# Designing a minibinder against Replication protein A 14 kDa subunit B

The binder covers a surface of Replication protein A 14 kDa subunit B, from Pentapetalae, where helices, strands and loops come together. Aromatic and aliphatic side chains lie there among polar and charged ones. Every structure and effect described here is a prediction, and none rests on a binding measurement.

Target sequence: MNPAVFVNAELLRSYVGSRVRALIQVVRIEGETIIGNSTDESQLVVKGIPTFPLTKFVEVIGLADSDTSIQADMWTNLGDTADTYTYNQLCQIVNGEYKILFV

Starting binder, 76 residues: QPYPVLSMDEIEALYEKGLKKLEKNESGDSEEEVKKKRKVLSKLYKLLKMAEKAGHDDLYETVDRAFQQKIEIIKN

Structure prediction before any mutation:
Amino acid sequence: MNPAVFVNAELLRSYVGSRVRALIQVVRIEGETIIGNSTDESQLVVKGIPTFPLTKFVEVIGLADSDTSIQADMWTNLGDTADTYTYNQLCQIVNGEYKILFV
Amino acid sequence: QPYPVLSMDEIEALYEKGLKKLEKNESGDSEEEVKKKRKVLSKLYKLLKMAEKAGHDDLYETVDRAFQQKIEIIKN
Repeated sequence: MNPAVFVNAELLRSYVGSRVRALIQVVRIEGETIIGNSTDESQLVVKGIPTFPLTKFVEVIGLADSDTSIQADMWTNLGDTADTYTYNQLCQIVNGEYKILFV
Repeated sequence: QPYPVLSMDEIEALYEKGLKKLEKNESGDSEEEVKKKRKVLSKLYKLLKMAEKAGHDDLYETVDRAFQQKIEIIKN
């Protein structure tokens, strides 16, 4: 299994080439990309859109293919509200001594 | 061997036991270490609630596994 690393926008550049997961607030969809806010309030580009409508908050899993983009292969709706603060705190903790528990 | 996926009720029971174990602090951790462990456990618990509410099975199973691993660390 290739477990996905929890990231926010700041962390993404450290994981280019790795499988990542991120909570995104959808800002807009442009063609085959989603422009979204990460849990640290910086924007990310998500390449690929699903065949189903997205809610305001979505978790994506995919390849970190640049400092600012994810090539997604999974999208999961979280609804119109989400605990972005807690998700962001977990992203930050993943880089510390508890990293092994999430990978 | 994979962890069995626990129900939210089972998670709440483990969470309460974990918090009590941390409060007793029989391992002799510093106050900072106890606060850090409690913070991690609390955040995993909150994410489980979010994933369950959203019906996000993959996120729930991932966080559930991490939660159970953290509980085992606290018990030892």

In the starting model, the binder's second helix lies along the target's helical residues, from T86 to F102, and reaches across to target L23 and L78. A loop carries binder H56 past the target's strands, and the third helix returns over target R21, F6 and L101.

Each mutant is made from the baseline, meaning the best design so far, and is compared with it. All mutations are in the binder.

1. What happens with H to N at position 56 and Q to K at position 69? The pair is expected to reduce affinity, so the starting design remains the baseline. Binder H56 donates or accepts a hydrogen bond at target E59 and rests against target T76 and L78, while binder Q69 leans on target L101. The mutant cannot be placed reliably on the target, which leaves its contacts unknown and the share of each mutation unresolved.

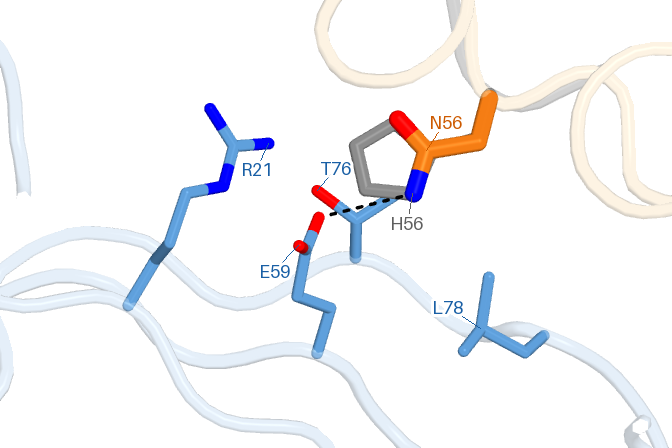
H to N at binder position 56 is shown near target E59, T76 and L78, with the old side chain gray, the new one orange and the target's residues blue. The close-ups each come from a single predicted structure, whose polar contacts are dashed; only those that persist from model to model count as bonds in the text.

2. How does L to I at position 59 fare? It is expected to reduce affinity greatly, and the baseline stands. Binder L59, early in the third helix, sits against the ring of target F6. Isoleucine has the same volume but branches closer to the backbone. The mutant has no dependable bound model, so a need for leucine's particular shape is only an inference.

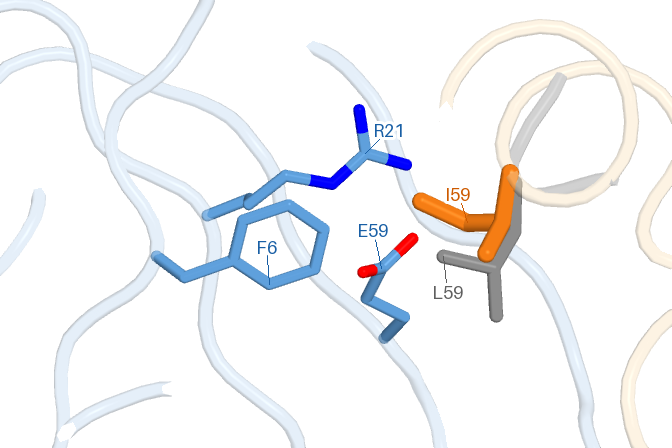
L to I at binder position 59 is shown near target F6, R21 and E59, with the mutant laid onto the earlier design's pose.

3. What follows from L to I at position 47 together with Q to K at position 69? This mutant is expected to enhance affinity greatly, and both mutations enter the baseline. In the second helix, binder I47 meets target T86, Y87 and L90, as leucine does. Binder K69 keeps the contact with target L101 and adds a hydrogen bond to the backbone of target V103. Binder K46 now reaches target T86, and binder A66 and K70 reach target L101. Both helices seem to settle more closely, though neither mutation can be credited alone.

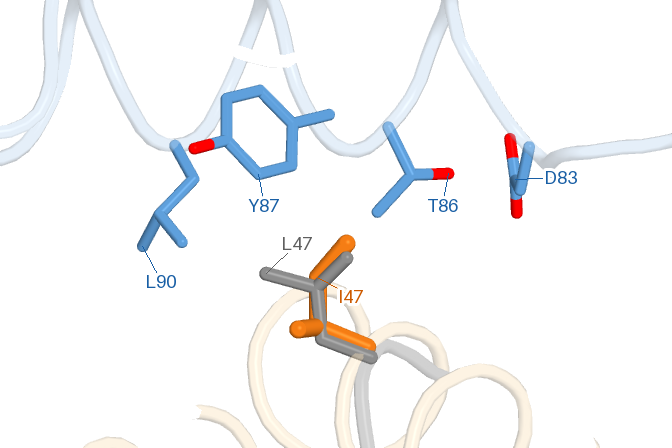
L to I at binder position 47 is shown with target D83, T86, Y87 and L90.

4. What about K to L at position 46 with L to F at position 59? A large reduction in affinity is expected, and neither mutation is kept. In the baseline, binder K46 touches target T86 and binder L59 touches target F6. The mutant's placement is too uncertain to read. A phenylalanine ring may be too bulky beside target F6, but the loss of the lysine could also matter.

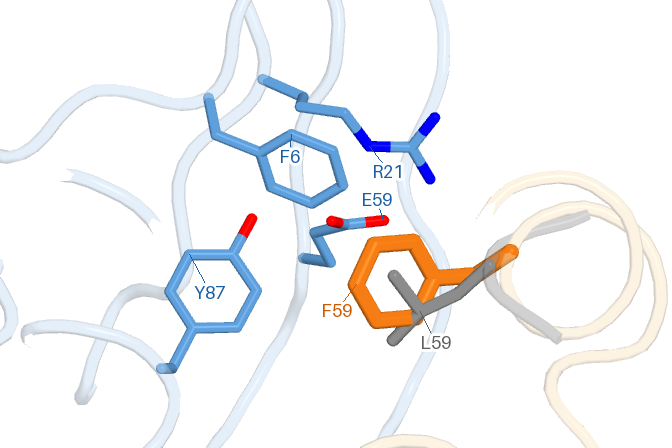
L to F at binder position 59 is shown near target F6, R21, E59 and Y87, with the mutant laid onto the earlier design's pose.

5. How does the binder respond to D to N at position 58 and K to E at position 70? Together they are expected to reduce affinity sharply, leaving the baseline unchanged. Binder D58 forms a salt bridge with target R21, which neutral asparagine cannot reproduce. Binder K70 lies against target L101, and glutamate both shortens that side chain and reverses its charge. Either change could be costly, and no trustworthy model of the complex emerges.

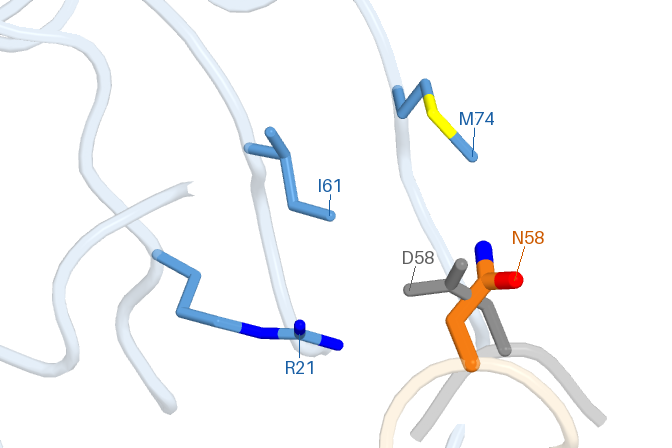
D to N at binder position 58 is shown with target R21, I61 and M74.

6. What does K to T at position 43 do? It is expected to enhance affinity and is carried forward. Binder K43, in the second helix, runs along target T86, Q89 and I93 and hydrogen-bonds to that glutamine. Threonine gives up the bond, keeps those neighbors and also meets target L90. A short, branched side chain appears to fit this partly hydrophobic helix face better than a long, flexible one.

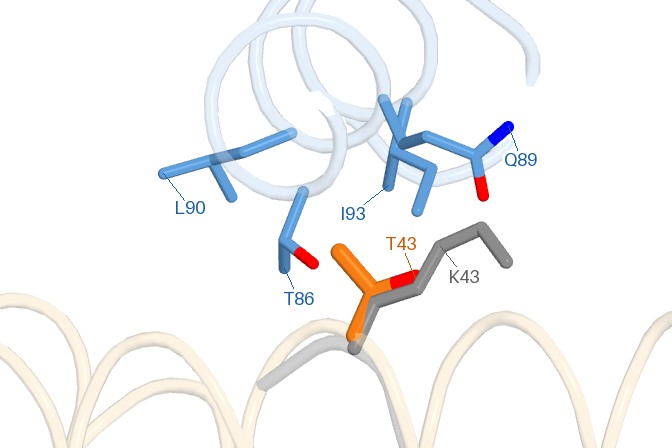
K to T at binder position 43 is shown with target T86, Q89, L90 and I93.

7. What comes of L to V at position 44 and I to V at position 73? The expected result is reduced affinity, so both are dropped. Binder L44 rests on target F102, which the shorter valine only grazes. Binder I73 has a marginal contact with target L101, and valine there holds no lasting contact. Lost hydrophobic reach is a plausible cause, though the two effects cannot be separated.

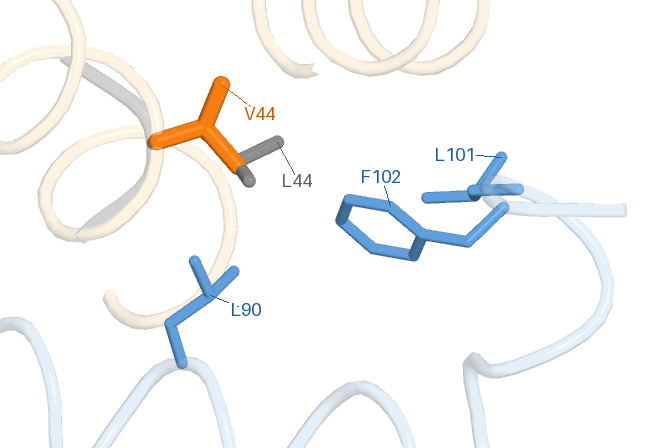
L to V at binder position 44 is shown with target L90, L101 and F102.

8. How does T to V at position 43 compare? Predicted affinity is about the same, and threonine stays. Valine has nearly the same shape, with a methyl in place of the hydroxyl, and it too contacts target T86, Q89, L90 and I93. This suggests that the compact, branched shape counts for more here than the hydroxyl does.

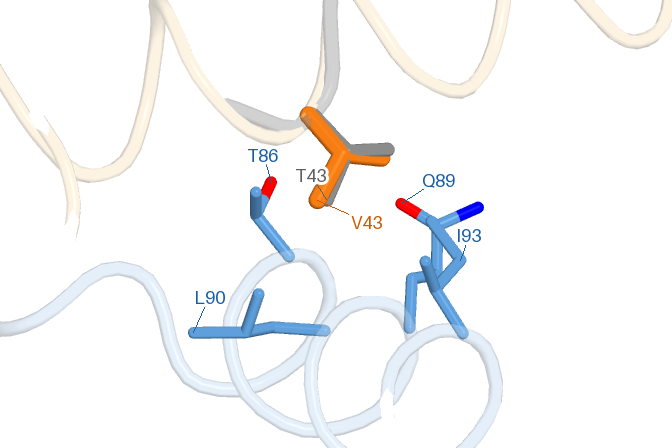
T to V at binder position 43 is shown with target T86, Q89, L90 and I93.

9. What is the effect of H to Q at position 56? Glutamine is expected to reduce affinity, and the baseline keeps histidine. The new side chain still lies against target T76 and L78 but makes no hydrogen bond to target E59. Binder M50 also loses touch with target L23. Histidine's rigid ring probably helps by holding a polar group at the acid while covering the neighboring strand.

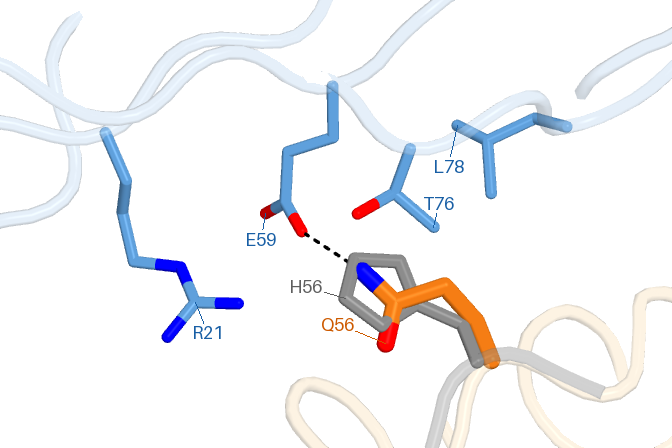
H to Q at binder position 56 is shown with target R21, E59, T76 and L78.

10. Where do L to S at position 59 and K to L at position 69 lead? They are expected to reduce affinity greatly and are not retained. Binder S59 hydrogen-bonds to target R21 but gives up target F6, which binder Y60 now touches. Binder L69 keeps neither the contact with target L101 nor the bond to target V103. Binder T43 also parts from target T86, and binder M50 from target L23 and A82. The new polar bonds apparently fail to offset these scattered losses.

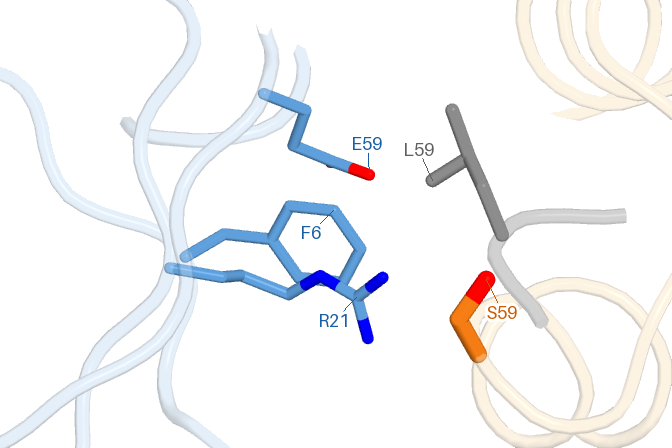
L to S at binder position 59 is shown with target F6, R21 and E59.

11. What happens with A to L at position 54? Affinity is expected to be much reduced, so alanine remains. Binder A54, near the end of the second helix, sits against target L78. Leucine instead meets target D83, T86 and Y87, while binder T43 loses target T86 and binder M50 loses target L23 and A82. The likely explanation is that leucine cannot fit in alanine's space and shifts the binder.

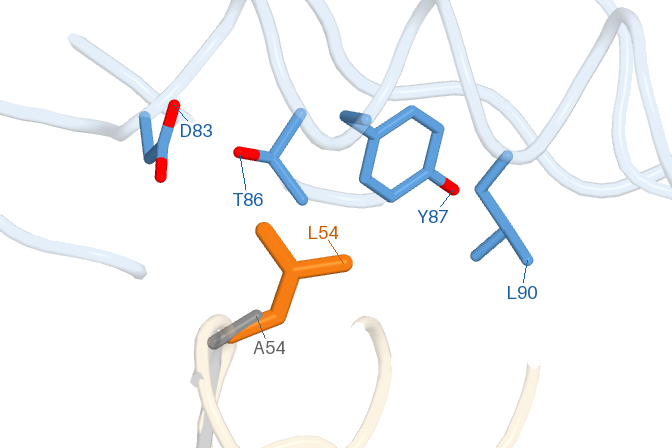
A to L at binder position 54 is shown near target D83, T86, Y87 and L90, with the old binder laid onto the new pose.

12. How does T to Q at position 43 turn out? This mutation is expected to reduce affinity and is set aside. Glutamine contacts target T86, Q89 and I93 and hydrogen-bonds to target Q89, but it misses target L90, just as lysine does. Across these variants, reaching that leucine appears to be worth more than making the hydrogen bond.

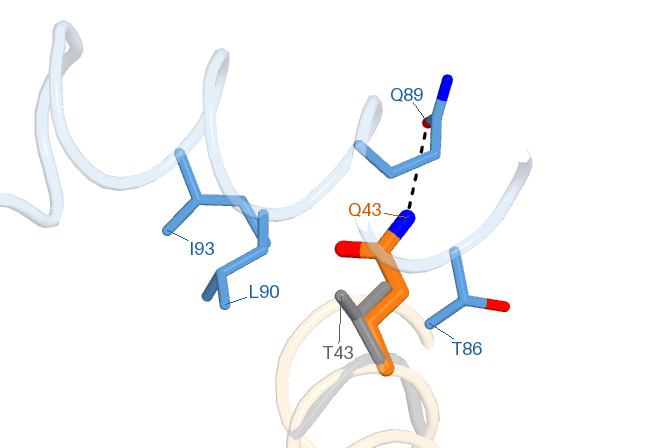
T to Q at binder position 43 is shown with target T86, Q89, L90 and I93.

13. What does K to N at position 53 bring? It is expected to leave affinity essentially unchanged, and the baseline stands. Binder K53, in the second helix, only brushes target T81, and asparagine makes no persistent contact. A side chain at the rim of the interface probably has little to lose.

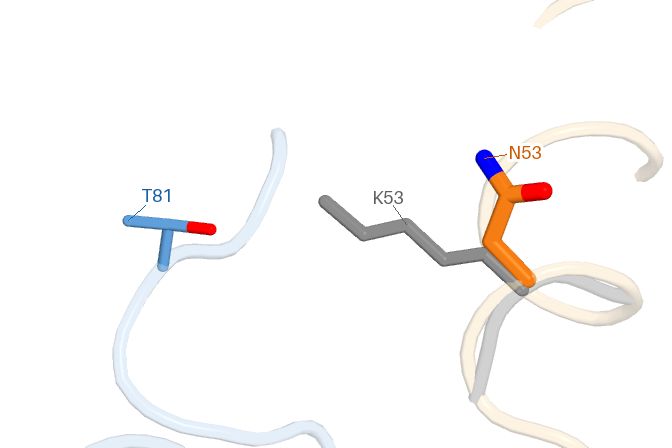
K to N at binder position 53 is shown with target T81.

14. What results from H to D at position 56 and I to Y at position 74? Reduced affinity is expected, and neither is adopted. Binder D56 stays against target T76 and L78, but it puts a negative charge beside target E59 in place of a hydrogen bond. Binder position 74 has no stable target contact with either side chain. Binder L59 gains contact with target E59 and binder K70 with target Y98, while binder K69 loses its bond to target V103. Repulsion between the acids is a likely cause, though the tyrosine may contribute.

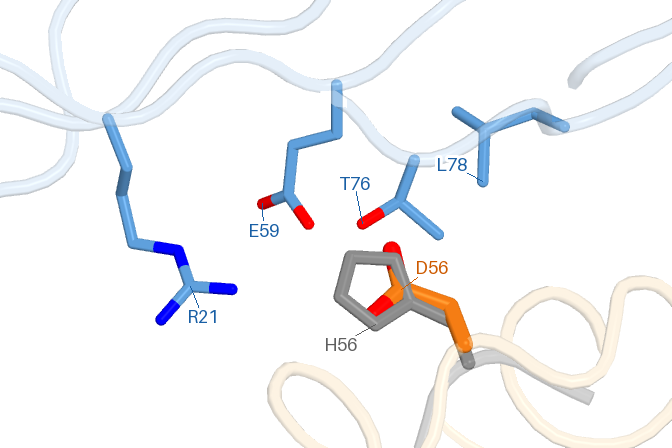
H to D at binder position 56 is shown with target R21, E59, T76 and L78.

15. How does K to I at position 70 fare? Isoleucine is expected to enhance affinity, and it joins the baseline. Binder K70 touches target L101, whereas binder I70 spans both target Y98 and L101. An uncharged, branched side chain plausibly suits this aromatic and aliphatic patch. Elsewhere, binder K39 gains contact with target Q89 and binder L44 moves off target F102.

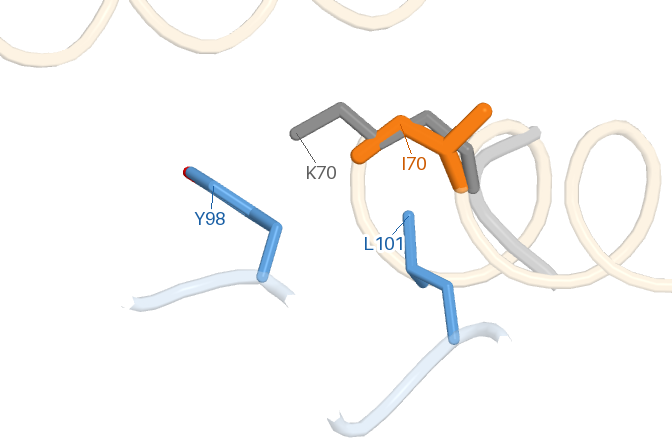
K to I at binder position 70 is shown with target Y98 and L101.

16. What about H to N at position 56 with A to K at position 66? The combination is expected to reduce affinity, so the baseline holds. Binder N56 keeps the hydrogen bond to target E59 and the contact with target T76, but no longer covers target L78. Binder A66 touches target L101 and F102, while lysine there touches target V94 and F102. Binder V40 and L44 gain target F102, and binder K36 trades its salt bridge with target E97 for contact with target Y98. Binder K39 loses target Q89, and binder K69 loses target L101. The interface seems to shift, and either mutation could be responsible.

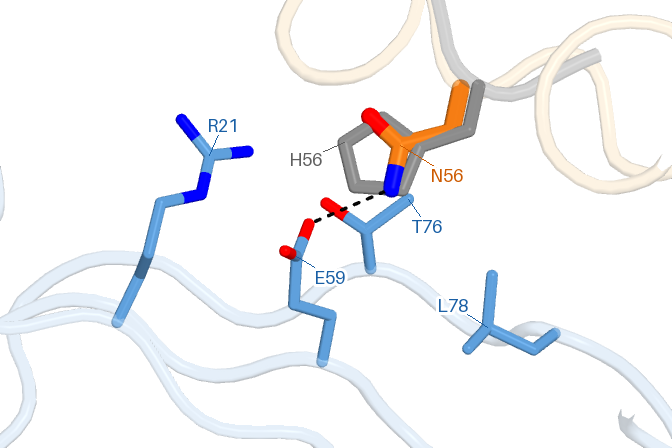
H to N at binder position 56 is shown with target R21, E59, T76 and L78.

17. What is the effect of K to Q at position 39? No appreciable change in affinity is expected, and lysine is retained. Binder K39, in the second helix, lies against target Q89, which the replacement scarcely reaches. That contact seems to contribute little.

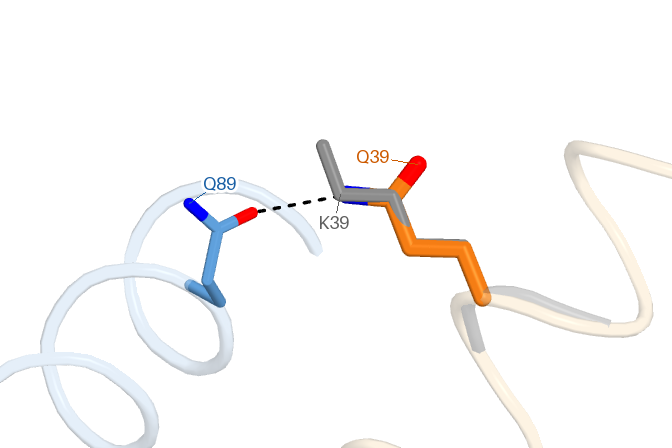
K to Q at binder position 39 is shown with target Q89.

The best design overall carries K to T at position 43, L to I at position 47, Q to K at position 69 and K to I at position 70. Together these are expected to enhance affinity greatly over the start, and the interface is modelled with confidence.

Final binder: QPYPVLSMDEIEALYEKGLKKLEKNESGDSEEEVKKKRKVLSTLYKILKMAEKAGHDDLYETVDRAFQKIIEIIKN

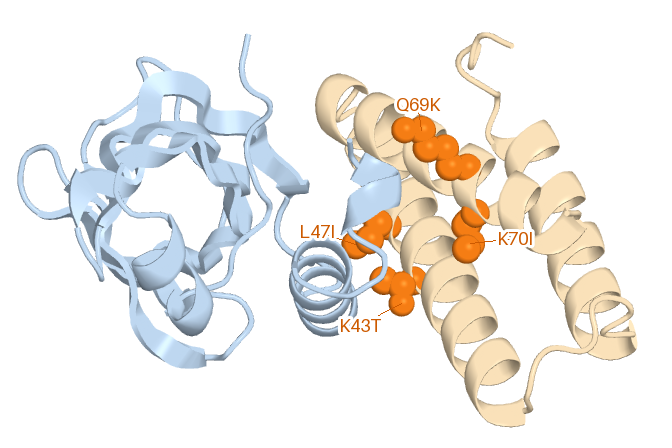
The whole final complex is shown with the target pale blue, the binder pale orange and the side chains that differ from the start as orange spheres.

Against the target's helical residues, the predictions favor compact, branched side chains. Binder position 43 suits threonine or valine, which reach target L90, and position 70 suits isoleucine against target Y98 and L101. Binder I47, beside target Y87 and L90, and binder K69, bonded to the backbone of target V103, are favored as a pair.

Toward the strands, the predictions favor a small alanine at binder position 54 against target L78, histidine at 56 to bond with target E59 while covering target T76 and L78, and leucine at 59 on target F6. Aspartate at binder position 58, opposite target R21, and leucine at 44 also look worth keeping, although that evidence comes from double mutants. Binder positions 39 and 53 appear more tolerant.

The models argue against bulk at binder position 54, reshaping the leucine at 59, an acid facing target E59, and long polar side chains at binder position 43 that make a hydrogen bond at the cost of hydrophobic contact.